# Designing a minibinder for an archaeal PRC-barrel protein

A lone tryptophan, set in a loop, is the landmark of this site on an archaeal PRC-barrel domain-containing protein. Facing it is a 94-residue minibinder.

Target sequence: MKTKNMIGLKVITLDAQNLGEIDGVHADINTWKITDLDVKLNREAIKEMGLKKPKLGALIVCIPITYVKRFGDVITLNHTQEDIKNLKESTTTQNNKTSSDS

Starting binder: GPEDEARGLKPGRVRVQQHKEKGGILIYVGLNVKGKLRIESMLLTKAQLAEVDREAAKAVAIVKAPLARMNAILAFSPKQPDFRKRLDAILALQ

The two are predicted to dock like this:
């Protein structure tokens, strides 16, 4: 049995789609509690979601830890692939804000 | 024939599908018994699906080994003396 690392675990949506694997973990700087997971999307997920694969690097979606239904041999989400697509598109838009919550 | 009834079900497989008229969940299990495909099935009732949903919500709260290990890493790392000093230095620049 390999080391039980969260990084590299497969991520499965509520509608049973394989998104890819955990690429990173985010935590609150004050509490050091997990807040979000970075998922490196696989090619199938990128294609199904209609996203453009970058020429360099990987396409990452950052999901809140509250999206996780179960931590096991794989990570299962309580959200669908469409929810993750919407999150990715919304997060990209909001990354440009600086002071307001709009 | 057994192929007709399987709707693509093969021995050693489980197929989960929606019941067309009742809207519930049908589960088919195919087994090879003495050369014949044996199919067992179950219709999950509304009450059973509600229980599945409650158990699934509980499962999110249950800590698995990967989560426990990551939480331990997060608790351990900021206490390391050299790292703690660098963290404090950066925070002071805010």
């Amino acid at each position: 049995m390999k080391t039980k690392n969260m990084i590299g675990l497969k991520v499965i949506t509520l509608d049973a789609q394989n998104l890819g694997e955990i690429d990173g973990v985010h935590a609150d700087i004050n509490t050091w509690k997990i807040t979000d997971l970075d998922v490196k999307l696989n090619r199938e997920a990128i294609k199904e979601m209609g996203l453009k694969k970058p020429k360099l690097g990987a396409l990452i979606v950052c999901i809140p830890i509250t999206y996780v239904k179960r931590f096991g041999d794989v990570i299962t989400l309580n959200h669908t692939q469409e929810d993750i697509k919407n999150l990715k598109e919304s997060t990209t838009t909001q990354n440009n804000k600086t002071s307001s919550d709009s | 024939g057994p192929e007709d009834e399987a709707r693509g079900l093969k021995p050693g497989r489980v197929r989960v599908q929606q019941h067309k008229e009742k809207g519930g969940i049908l589960i088919y299990v195919g087994l090879n018994v003495k050369g014949k495909l044996r199919i067992e099935s179950m219709l999950l009732t509304k009450a059973q699906l509600a229980e599945v949903d409650r158990e699934a919500a509980k499962a999110v709260a249950i800590v698995k080994a990967p989560l426990a290990r990551m939480n331990a890493i997060l608790a351990f790392s900021p206490k390391q003396p050299d790292f703690r000093k660098r963290l404090d230095a950066i925070l002071a620049l805010q």

Every structure and outcome here is a computed prediction, and none comes from an experiment.

Initially, the binder's second helix lies across target Leu9, Met6, Val25, Ile34 and Trp32. Each mutant is made from and compared with the incumbent, the best design so far. Mutations carry forward only when a mutant becomes the incumbent.

## 1. Pro78Ile

Binder Pro78, in helix 2, rests against target Trp32. What does a branched side chain do here?

Result: The mutation is predicted to be neutral. Ile78 still meets the tryptophan, and binder Leu87 joins it as the binder shifts.

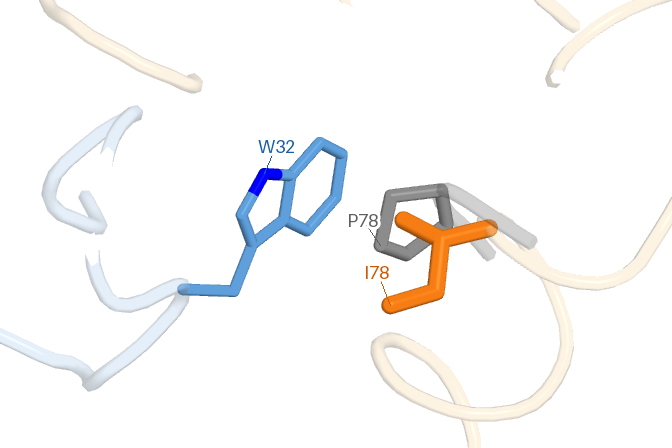
Pro78Ile beside target Trp32, with the old side chain gray, the new one orange and the target blue. Each close-up shows one of several predicted models, with close polar atoms joined by dashes; the text counts only contacts that most of the models share.

## 2. Ala56Val and Pro66Gln

Binder Ala56, in helix 1, has no steady target contact, while Pro66, in helix 2, leans on target Leu9. What if both change?

Result: A predicted loss follows, and the binder cannot be placed reliably. Polar glutamine may suit the leucine poorly, but neither mutation is isolated.

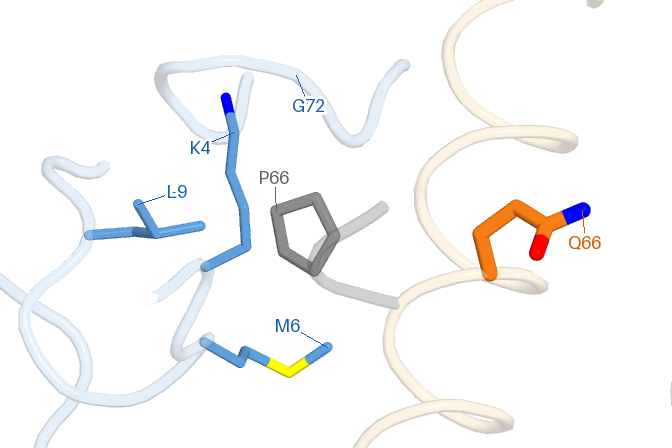
Pro66Gln overlaid on the earlier pose, with target Lys4, Met6, Leu9 and Gly72.

## 3. Pro78Tyr

How does an aromatic ring compare with binder Pro78 against target Trp32?

Result: No real change is predicted. Tyr78 keeps the contact, so pairing the rings apparently adds little.

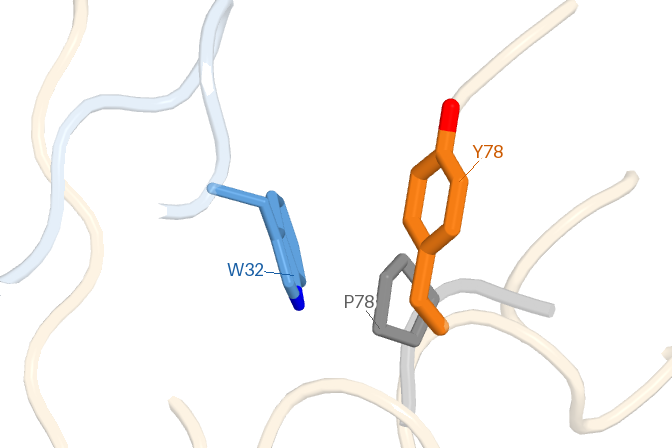
Pro78Tyr beside target Trp32.

## 4. Pro66Val

Can valine, also small and nonpolar, replace binder Pro66 against target Leu9?

Result: Valine is predicted to be deleterious, leaving the binding arrangement uncertain. Proline's ring may shape this part of the helix as well as supplying nonpolar surface.

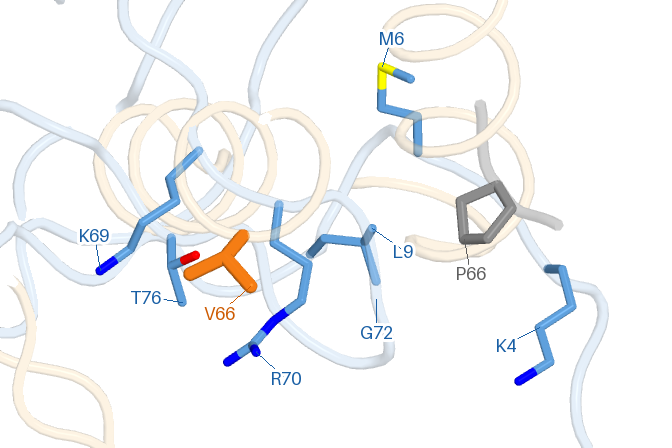
Pro66Val overlaid on the earlier pose, near target Lys4, Met6, Leu9 and Gly72.

## 5. Pro78Met

What happens when flexible methionine takes binder Pro78's place on target Trp32?

Result: The prediction is neutral. Met78 meets the same tryptophan, suggesting that this position accepts varied hydrophobic shapes.

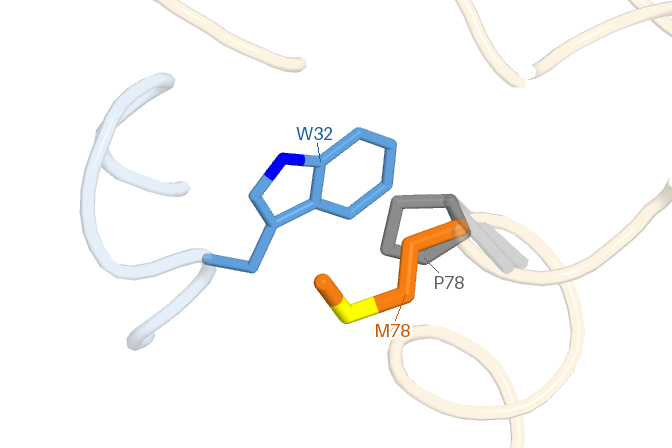
Pro78Met beside target Trp32.

## 6. Asn71Met

Binder Asn71, in helix 2, grazes target Ile34. How does a longer, nonpolar residue fare?

Result: Neither gain nor loss is predicted. Met71 finds no lasting partner, although binder Lys64, Leu87 and Leu91 now reach target Met1, Trp32 and Ile29, respectively.

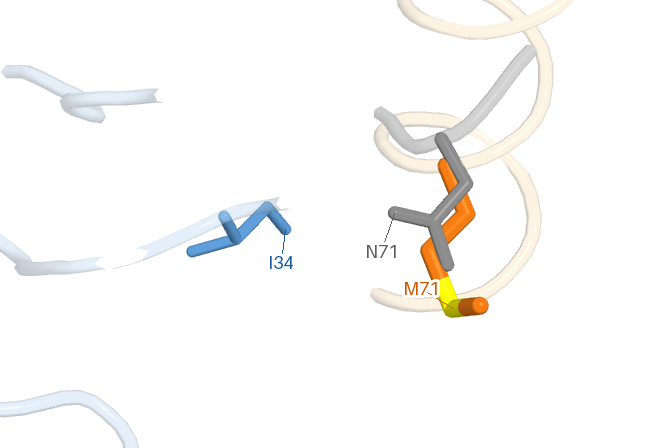
Asn71Met beside target Ile34.

## 7. Arg13Gln and Ala65Gly

Neither binder Arg13, in strand 1, nor Ala65, in a loop, steadily touches the target. What comes of removing a charge and a methyl group?

Result: A large predicted gain makes this the incumbent. The binder repositions, with Gln13 brushing target His26, Ala27 and Ile29, and Gly65 brushing target Lys4. Binder Arg15, Leu87 and Leu91 settle against target Asp38, Trp32 and Ile29, respectively. A shorter side chain may let the strand approach, or glycine may free the loop, but neither mutation can be credited alone.

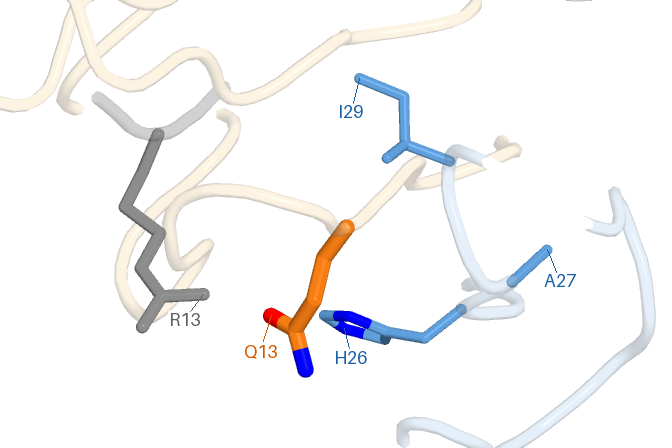
Arg13Gln with target His26, Ala27 and Ile29, the old binder overlaid on the new pose.

## 8. Leu74Ile

Binder Leu74, in helix 2, nestles among target Ala27, Trp32 and Ile34. Does moving its branch point matter?

Result: The swap is predicted to be deleterious, though Ile74 keeps the same partners. Branching nearer the backbone may fit less snugly or suit the helix less well.

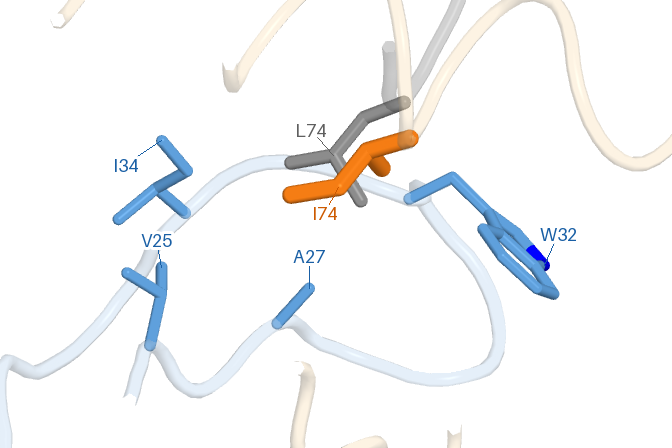
Leu74Ile among target Val25, Ala27, Trp32 and Ile34.

## 9. Leu74Ala

What if binder Leu74 offers target Ala27, Trp32 and Ile34 a methyl group instead?

Result: The predicted loss is large, and no dependable pose emerges. Alanine favors helices, so an unfilled hydrophobic patch is the likelier cause.

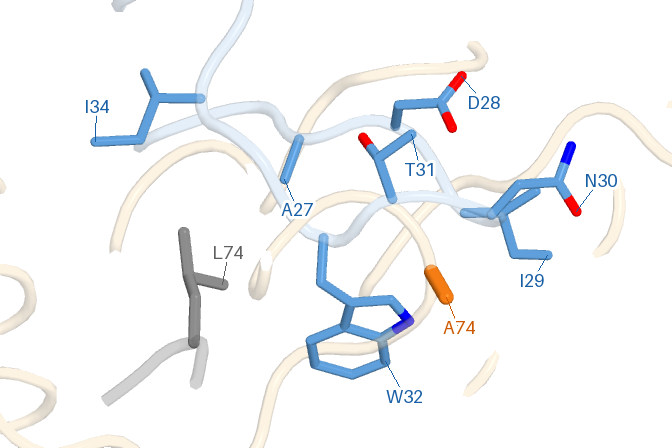
Leu74Ala overlaid on the earlier pose, near target Ala27, Ile29, Trp32 and Ile34.

## 10. Pro2Leu and Lys64Ala

In the binder's loops, Pro2 has no regular target partner and Lys64 skims target Thr3. How do leucine and alanine compare?

Result: Together they are predicted to be deleterious. Leu2 stays unengaged, and Ala64 skims target Thr3 and Lys4. At target Trp32 and Ile29, binder Ile27, Val29 and Leu31 take over from Phe83, Leu87 and Leu91. Which mutation is responsible is unclear.

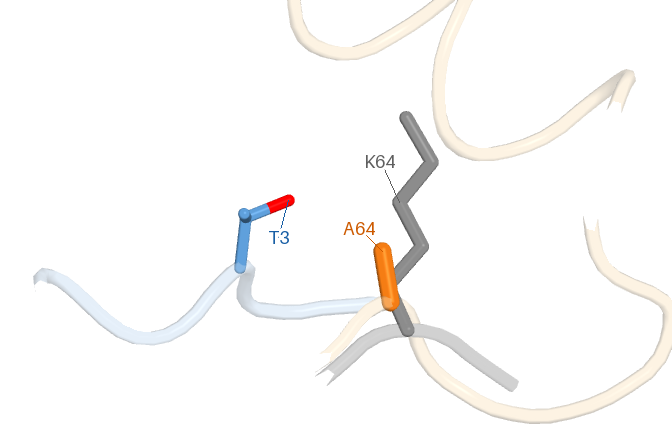
Lys64Ala beside target Thr3.

## 11. Ile25Leu

Binder Ile25, in strand 2, lacks a steady target contact. Does its isomer behave differently?

Result: Leucine is predicted to be beneficial and joins the incumbent. It also stays off the target, while binder Val14 loses its contact with target Trp32. The contacts do not explain the gain.

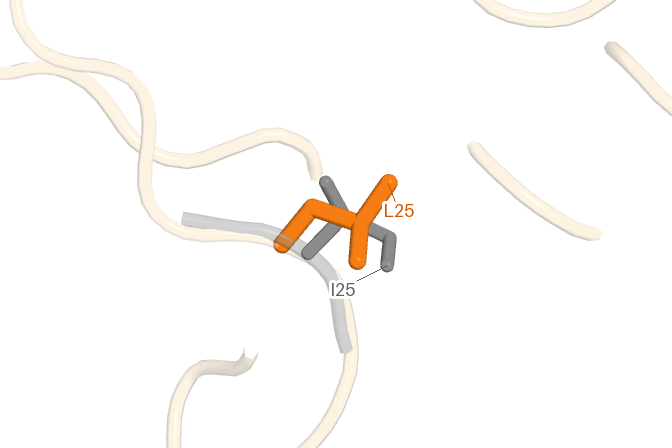
Ile25Leu, with no target residue near enough to draw.

## 12. His19Ser

Binder His19, in strand 1, makes no lasting contact with the target. What does a small polar residue change?

Result: The mutation is predicted to be neutral. Ser19 likewise has no partner, though binder Val14 returns to target Trp32.

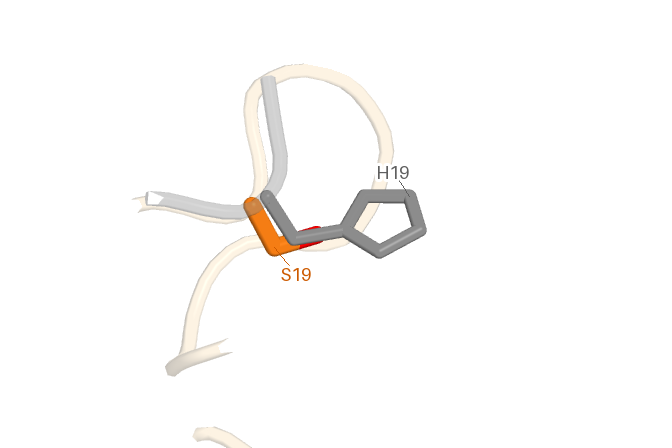
His19Ser, with no target residue near enough to draw.

## 13. Met70Arg

Binder Met70, in helix 2, lies against target Val25 and Ile34. Can arginine, also long and flexible, serve here?

Result: Arginine is predicted to be strongly deleterious, with no trustworthy placement of the binder. Burying a charge against these nonpolar residues is probably costly.

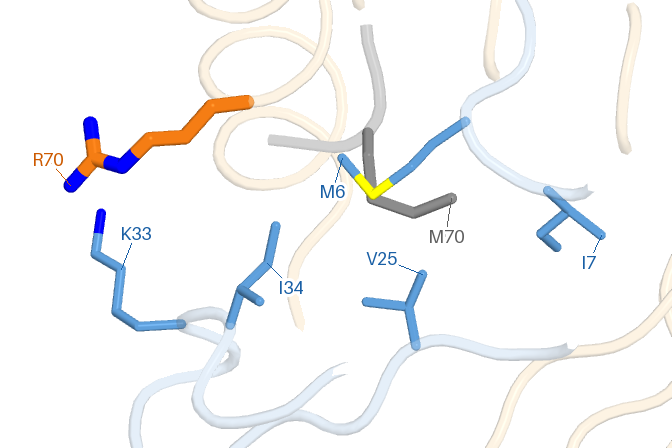
Met70Arg overlaid on the earlier pose, near target Met6, Val25 and Ile34.

## 14. Arg15Tyr and Gly65Glu

Binder Arg15, in strand 1, forms salt bridges with target Asp23 and Asp38 and presses against His26 and Asp38. Binder Gly65 lightly touches target Thr3 and Lys4. What follows from replacing both?

Result: The pair brings a large predicted loss. Tyr15 covers target Gly24, Val25, His26 and Asp38, hydrogen-bonding to the last, while Glu65 has no stable partner. Binder Val16 and Leu67 gain contacts, but binder Arg69, Met70 and Leu74 leave target Thr3, Val25 and Ala27, respectively. Lost charge pairing, a less pliable loop or both could be responsible.

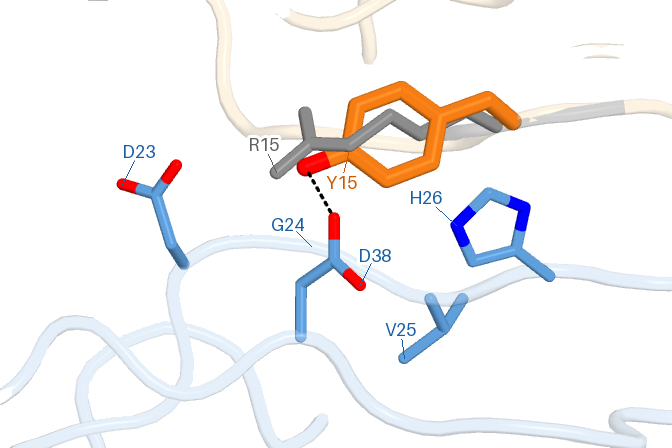
Arg15Tyr with target Asp23, Gly24, Val25, His26 and Asp38.

## 15. Asn71Gly

Binder Asn71 just reaches target Ile34. What if its side chain is removed?

Result: A loss is predicted. Gly71 still grazes Ile34, and the binder's strands gain contacts, but binder Met70 and Leu74 part from target Val25 and Ala27. Since methionine is tolerated here, glycine's tendency to loosen helices is a plausible cause.

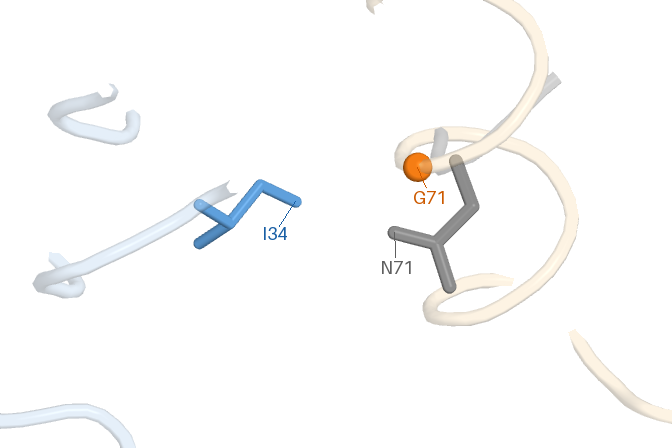
Asn71Gly beside target Ile34.

## 16. Leu31Trp

Binder Leu31, in strand 2, makes glancing contact with target Ile29. How does a large ring fare?

Result: Tryptophan is predicted to be deleterious. It meets Ile29 more fully, and binder Val14, Ile27 and Val29 reach target Trp32. However, binder Arg15, Leu87 and Leu91 lose packing against target Asp38, Trp32 and Ile29, respectively, so the added bulk may displace other contacts.

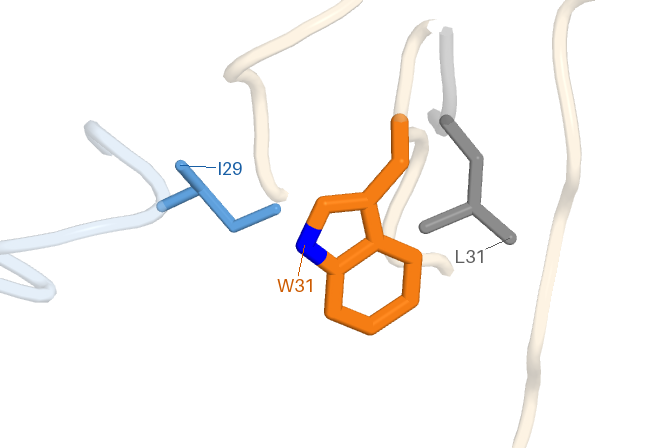
Leu31Trp beside target Ile29.

## 17. Ile62Pro

Binder Ile62 sits in a loop with no consistent target contact. What does restricting its backbone do?

Result: Proline gives a predicted gain and enters the incumbent, without itself engaging the target. Binder Val14, Ile27 and Val29 close on target Trp32, while binder Arg15 loses its salt bridges and its packing against target Asp38. A stiffer loop may help position the binder's contact surfaces.

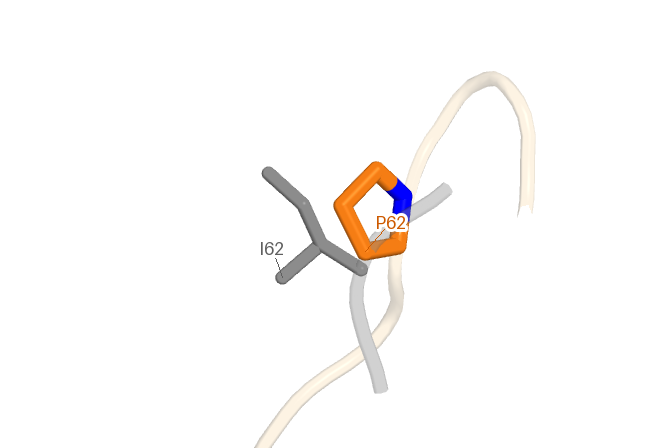
Ile62Pro, with no target residue near enough to draw.

## 18. Val29Phe and Pro66Thr

Binder Val29, in strand 2, touches target Ile29 and Trp32, and binder Pro66 now rests on target Lys4, Met6 and Leu9. What do phenylalanine and threonine do in their places?

Result: The combination is predicted to be deleterious. Phe29 keeps its partners, but Thr66 retains only Leu9. Binder Arg15 regains its salt bridges, while binder Leu31, Met70 and Leu74 leave target Ile29, Val25 and Ala27, respectively. A cost for removing proline would agree with Pro66Val, though phenylalanine may contribute.

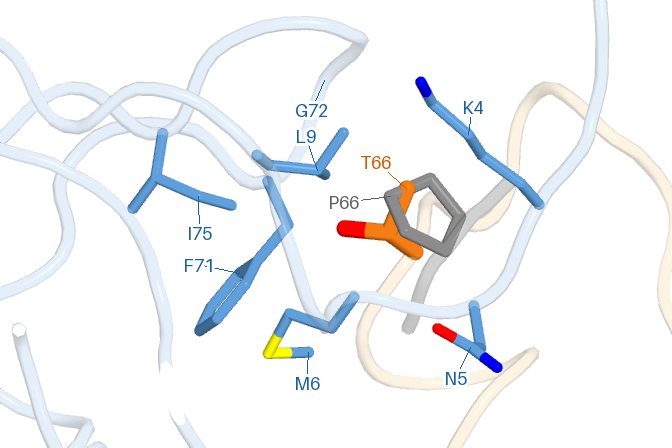
Pro66Thr near target Lys4, Met6, Leu9 and Phe71.

## 19. Val16Asp

Binder Val16, in strand 1, shares a backbone hydrogen bond with target Val25. Does the side chain matter?

Result: Aspartate causes a large predicted loss. The binder shifts, Asp16 loses that bond and merely brushes target Asn5, and binder Leu74 leaves target Ala27, although binder Leu87 reaches target Trp32. Aspartate is charged and a poor strand former, which probably disrupts the pairing.

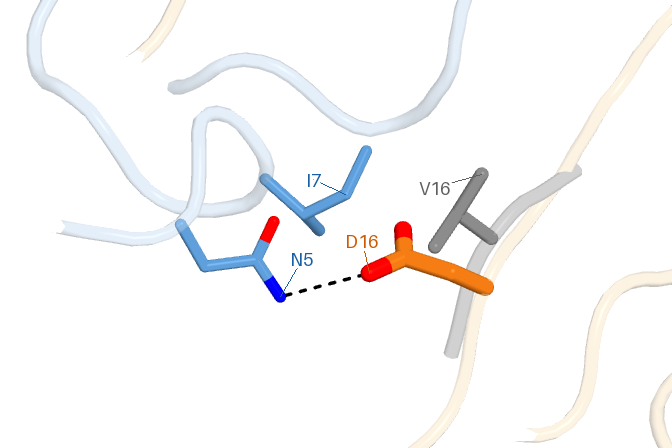
Val16Asp with target Asn5 and Ile7, the old binder overlaid on the new pose.

## What this target wants

The best design is mutant 17, which carries Arg13Gln, Ile25Leu, Ile62Pro and Ala65Gly and shows a large predicted gain over the start.

Final binder: GPEDEARGLKPGQVRVQQHKEKGGLLIYVGLNVKGKLRIESMLLTKAQLAEVDREAAKAVAPVKGPLARMNAILAFSPKQPDFRKRLDAILALQ

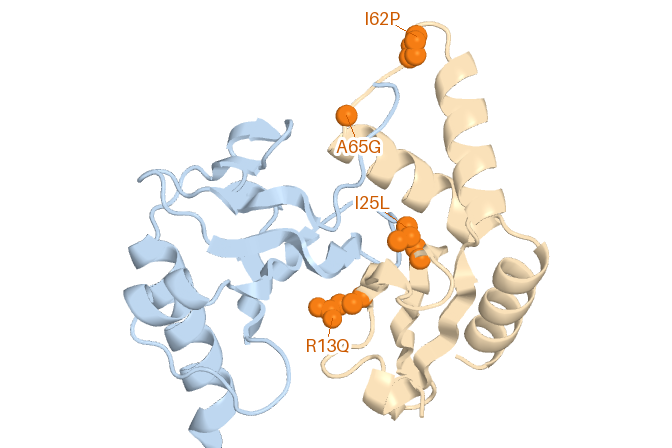
The final complex, with the target pale blue, the binder pale orange and side chains that differ from the start as orange spheres.

The predictions favor a binder that combines strand pairing with a hydrophobic helix face. Binder Gly12, Val14 and Val16 form backbone hydrogen bonds with target Ile29, Ala27 and Val25, respectively. Nonpolar binder Val14, Ile27, Val29 and Leu31 gather around target Ile29 and Trp32, and binder Arg15 lies on target His26.

Along helix 2, the predictions favor proline at 66 against target Leu9, uncharged methionine at 70 against Met6, Val25 and Ile34, and leucine at 74 against Ala27, Trp32 and Ile34. Binder Leu67 covers target Met6 and Phe71, and binder Arg69 hydrogen-bonds to target Asn5, though neither is varied. Binder position 78 is tolerant, while Leu25 and Pro62 appear to help indirectly.

In the binder, the predictions argue against aspartate at 16, tryptophan at 31, replacing Pro66, arginine at 70, glycine at 71, and a smaller or differently branched residue at 74.